# A minibinder against Thermoprotei ubiquitin

The target was ubiquitin from Thermoprotei.

Target sequence: MPIVKYIANLKTRVGVDQEKIEARTLREVISKVSEKVTDLVDFDGKTTGLYVILVNDVDHRLLGEEYILGDNDVITILPVIHGG

Starting binder sequence: SSKEAAEIIRAIFSAIVAILNEGDEDDIEILTKLLGNNEELKEEVLKAAKKVVEKDKDGNGEVEVEFEGYPTETLTKEGSKRLRELAEKLLKAQ

All structures and binding effects described here were computed, and none should be taken as an experimental observation.

## The binder's first two helices

In the first step, Asp27Glu was predicted to weaken binding. Asp27, in the binder's second helix, had rested against target Ile7, hydrogen-bonded to the backbone of Ala8 and formed a salt bridge with Lys11. The variant could not be placed reliably on the target. Since glutamate keeps the charge, its extra length was the likely problem.

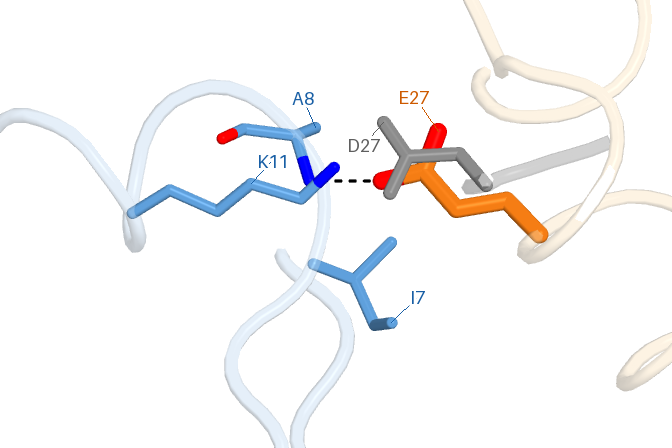
Asp27Glu beside target Ile7, Ala8 and Lys11, with the old side chain gray, the new one orange and target residues blue. In every panel, a dashed line is a polar contact in that particular model; some don't hold up in repeat predictions, and the text doesn't count them.

Ile30Leu, further along that helix, left predicted binding essentially unchanged. Both isomers lay against target Ile7, although binder Asn37 lost its hydrogen bond to target Asp57. The starting design remained the template, the best design so far and the basis for the next replacement.

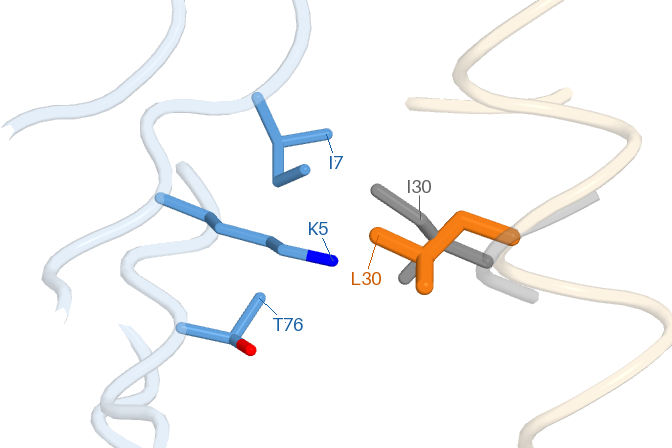
Ile30Leu with target Lys5, Ile7 and Thr76.

With Asp27Tyr, the modelled interaction got weaker, and the binder's position was uncertain. A bulky, neutral ring cannot reproduce aspartate's salt bridge to target Lys11. Together with the glutamate result, this suggested a site suited to a short acid, and Asp27 stayed.

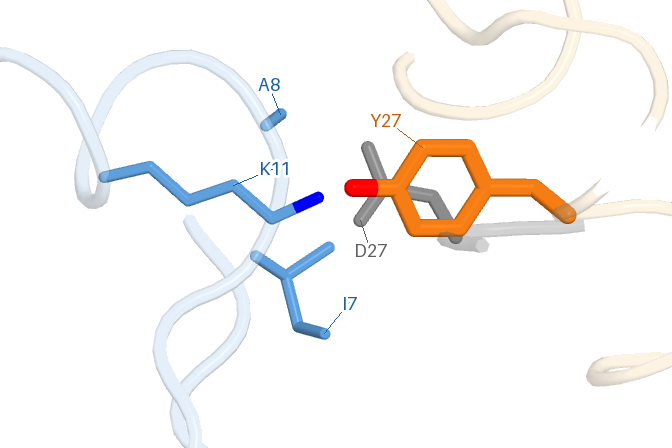
Ile8 aside, this view shows Asp27Tyr, laid onto the earlier design's pose, with target Ile7, Ala8 and Lys11.

Ile8His, in the first helix, was predicted to be harmful and was not kept. Isoleucine had nestled against target Asp59 and Leu62, whereas the variant had no dependable pose. A flat, polar imidazole was probably a poor substitute for an aliphatic group beside leucine.

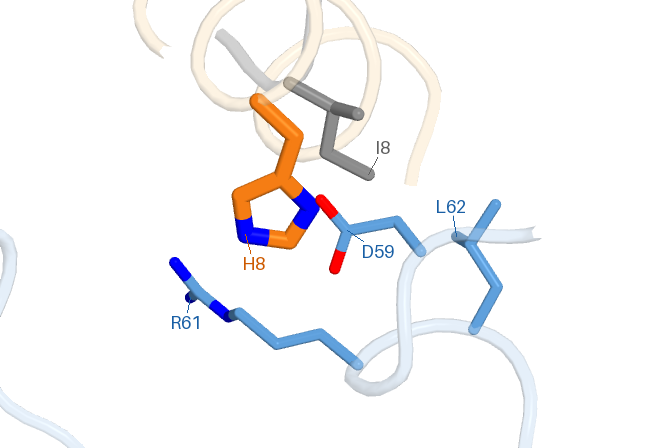
Ile8His with target Asp59, Arg61 and Leu62.

Ile30Lys reduced predicted binding, so the template stood. The contact with target Ile7 gave way to an arrangement too uncertain to interpret. Because leucine had been tolerated here, the likely cost was putting a charge against a nonpolar patch.

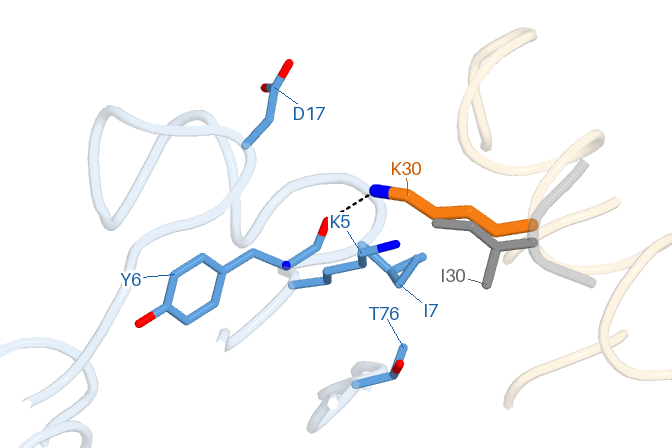
Ile30Lys with target Lys5, Tyr6, Ile7, Asp17 and Thr76.

Leu34Met, in the second helix, was predicted to be harmless but offered no gain, and leucine stayed. Leucine had touched target Leu54 and Asp57, while the more flexible methionine held only Asp57. The position appeared to allow some freedom in hydrophobic shape.

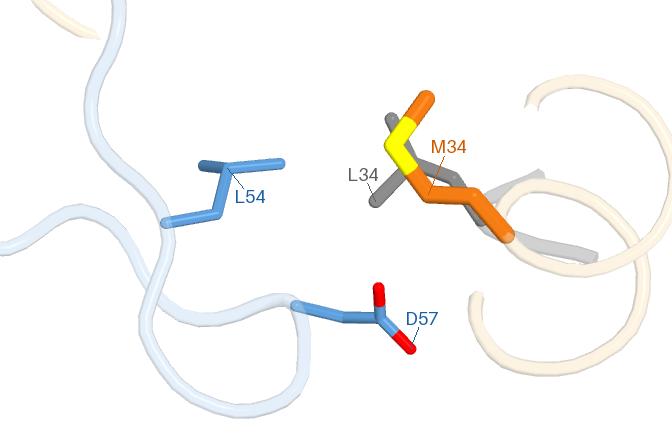
Leu34Met with target Leu54 and Asp57.

## Around target Arg61 and Ile81

Ala11Ser was predicted to strengthen binding and entered the template. Alanine, in the first helix, had only grazed target Val52 and Val80. Serine hydrogen-bonded to target Arg61, suggesting that a hydroxyl could gain a polar partner here while adding little bulk.

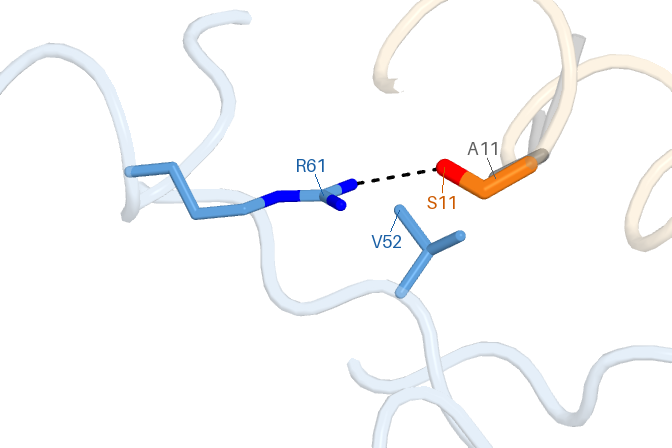
Ala11Ser with target Val52 and Arg61.

Glu73Leu improved predicted binding and was carried forward. Glutamate, on the binder's second strand, had scarcely reached target Ile81, but leucine settled against it. The hydrogen bond from binder Ser14 to the Ile81 backbone, seen at the start but absent from the template, also returned. A nonpolar neighbour plausibly suited this isoleucine better than a carboxylate did.

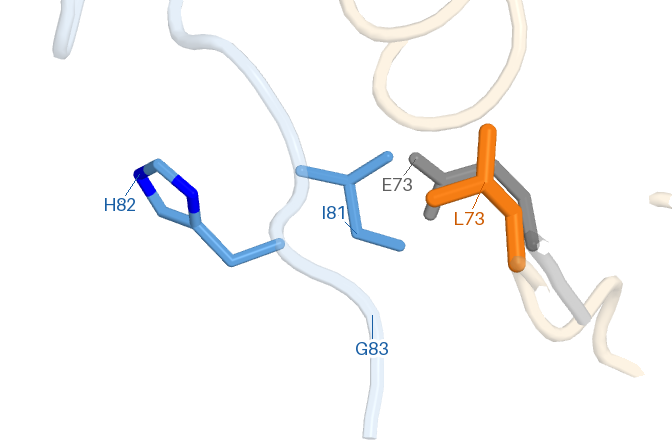
Glu73Leu with target Ile81, His82 and Gly83.

The Glu4Leu variant was predicted to bind more tightly and became the template. Near the start of the first helix, glutamate had made only glancing contact with target Arg61, despite their opposite charges. Leucine lay firmly against that arginine, whose hydrocarbon stem can serve as a packing surface. This apparently outweighed the loss of binder Asn37's hydrogen bond to target Asp57.

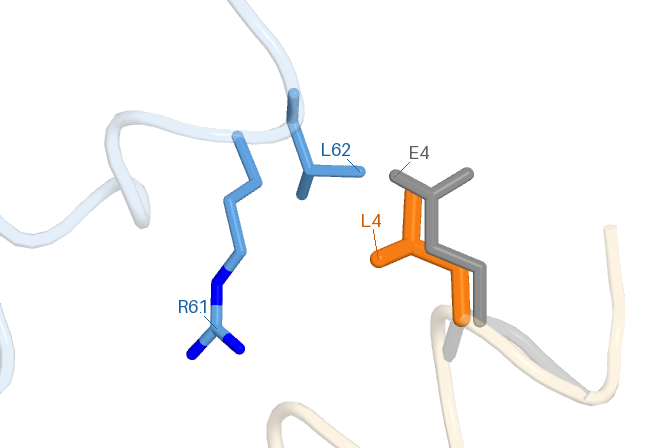
Glu4Leu with target Arg61 and Leu62.

## Helix positions facing the target's strands

Ser11Pro and Ile19Val together were predicted to weaken binding and were dropped. In this template Ser11 only brushed target Val52, Arg61 and Val80, and proline did the same. Valine loosened the hold of Ile19, also in the first helix, on target Ile7, and binder Leu4 lost its packing against Arg61. Proline may have disturbed the helix, but neither replacement was tested alone.

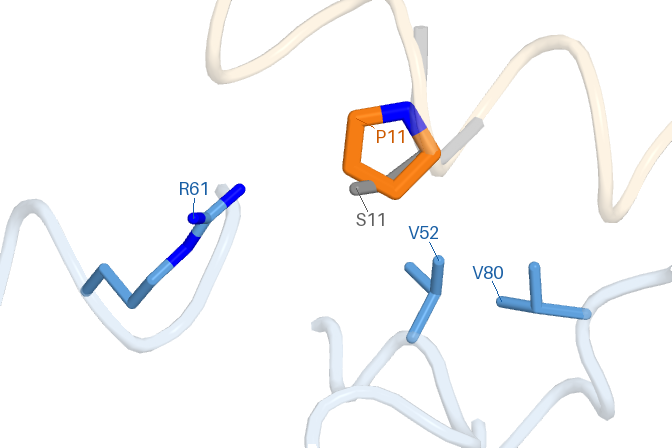
Ser11Pro with target Val52, Arg61 and Val80.

Ile19Leu with Tyr70Lys reduced predicted binding, leaving the template as it was. Leucine preserved the contact with target Ile7. Tyr70, in a binder loop, had skimmed target Val80, Ile81 and His82, whereas lysine found no lasting partner. Binder Asn37 regained its bond to target Asp57, but Ser14 and Val17 lost their interactions with target Ile81. That loosening could explain the result, though it could not be assigned to either replacement.

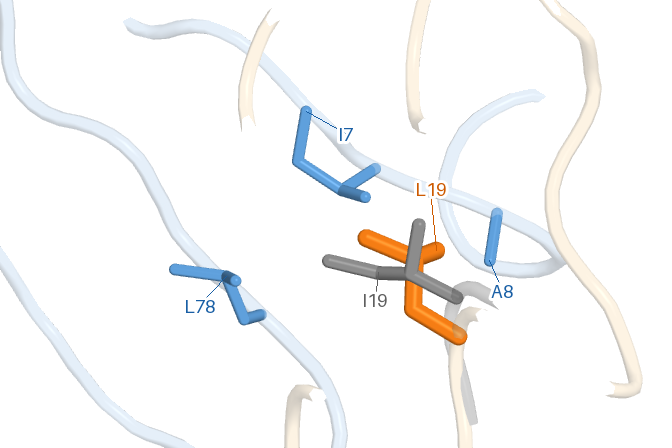
Ile19Leu with target Ile7, Ala8 and Leu78.

The modelled interaction also got weaker with Ser11Ala and Ala18Ser, and neither was retained. Position 11 still lightly touched the same target residues, and position 18, in the first helix, still met target Ile81, while binder Ile8 lost its packing against target Arg61. Reversing the earlier serine gain may have contributed, as may placing a hydroxyl beside Ile81, but the contacts did not settle this.

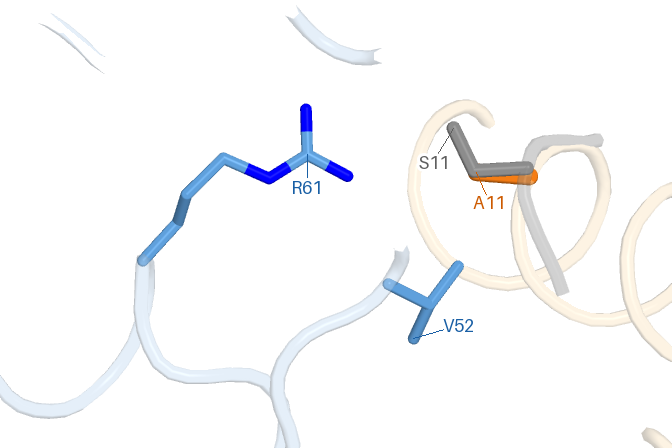
Ser11Ala with target Val52 and Arg61.

Ile19Val combined with Ile30Phe was predicted to strengthen binding, and both joined the template. Valine again drew back from target Ile7, touching it and Leu78 only lightly. Ile30 had by now been making only faint contact with target Lys5, Ile7 and Thr76, whereas phenylalanine pressed against Leu54 and Thr76. Binder Ala18 also gained contact with target Val80. The larger ring may have filled space over the target's strands, but its effect was not separated from that of valine.

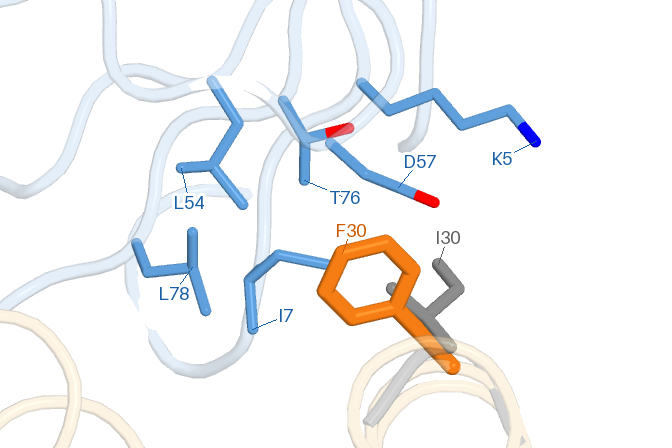
Ile30Phe with target Lys5, Ile7, Leu54, Asp57, Thr76 and Leu78.

## The second helix, the fourth helix and a loop

Ile28Met and Ser80Ala left predicted binding about the same and were not adopted. These positions, in the binder's second and fourth helices, had no persistent target contact before or after. Binder Ala18 lost its packing against target Val80 and Ile81, without an evident penalty.

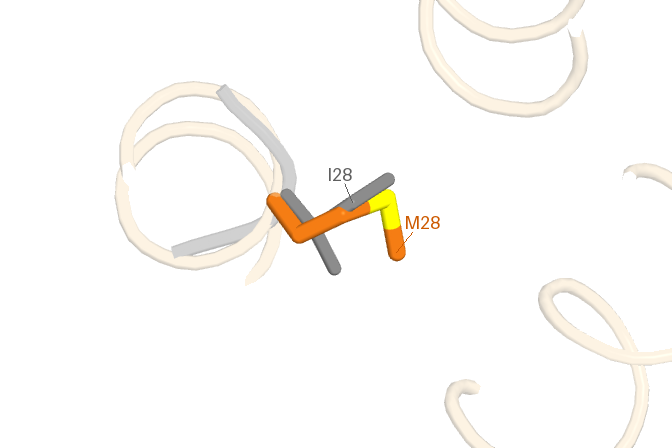
Ile28Met, with no target residue close enough to be drawn.

Gly69Asn was predicted to be harmless, and the template kept its glycine. Neither residue at this loop position engaged the target steadily, so the added amide had no apparent partner there.

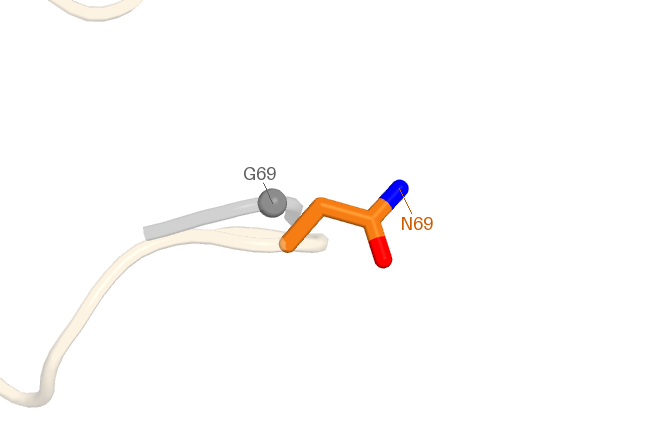
Gly69Asn, with no target residue near enough to be drawn.

Thr32Lys had little effect on predicted binding and was likewise left out. Although in the second helix, neither threonine nor lysine stayed in touch with the target. Binder Ala18 again lost contact with target Val80, suggesting that this contact was marginal.

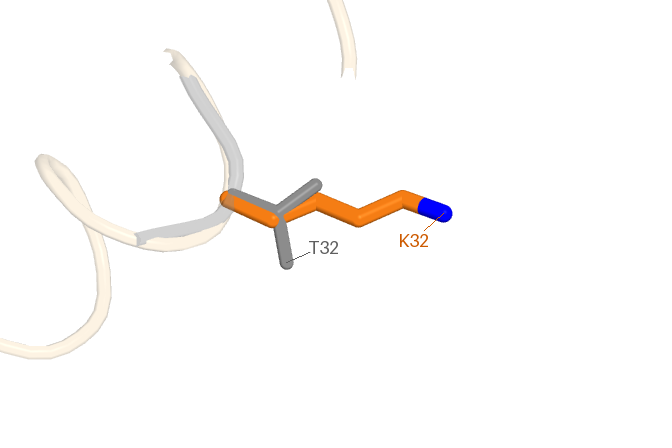
Thr32Lys, with no target residue close enough to be drawn.

## The interface as a whole

The best design carried Glu4Leu, Ala11Ser, Ile19Val, Ile30Phe and Glu73Leu. It was predicted to bind far more tightly than the starting design, and its interface was modelled with confidence.

Final binder sequence: SSKLAAEIIRSIFSAIVAVLNEGDEDDIEFLTKLLGNNEELKEEVLKAAKKVVEKDKDGNGEVEVEFEGYPTLTLTKEGSKRLRELAEKLLKAQ

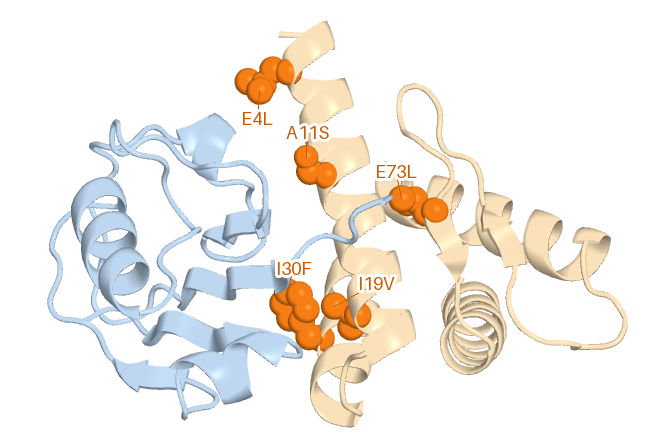
The final complex, with the target pale blue, the binder pale orange and side chains differing from the start as orange spheres.

The predictions favored nonpolar cover for the target's strands. Binder Ile12 and Ala15 met target Val52, with Ala15 also reaching Leu78, while binder Phe30 and Leu34 shared target Leu54. Phenylalanine at position 30 was favored in combination with Val19. Target Ile81 was best surrounded by binder Val17, Ala18 and Leu73, with Ser14 hydrogen-bonding to its backbone.

Around target Arg61, the models preferred aliphatic side chains at binder positions 4 and 8 and a small hydroxyl at 11. Target Lys11 paired with binder Asp24 and Asp27, and position 27 appeared to need an acid that was also short.

The predictions argued against a longer or aromatic residue at binder position 27, histidine at 8 and lysine at 30. Proline at 11, serine at 18 and lysine at 70 were suspect, although each appeared only in a paired replacement. Changes at positions without steady target contact brought no predicted benefit.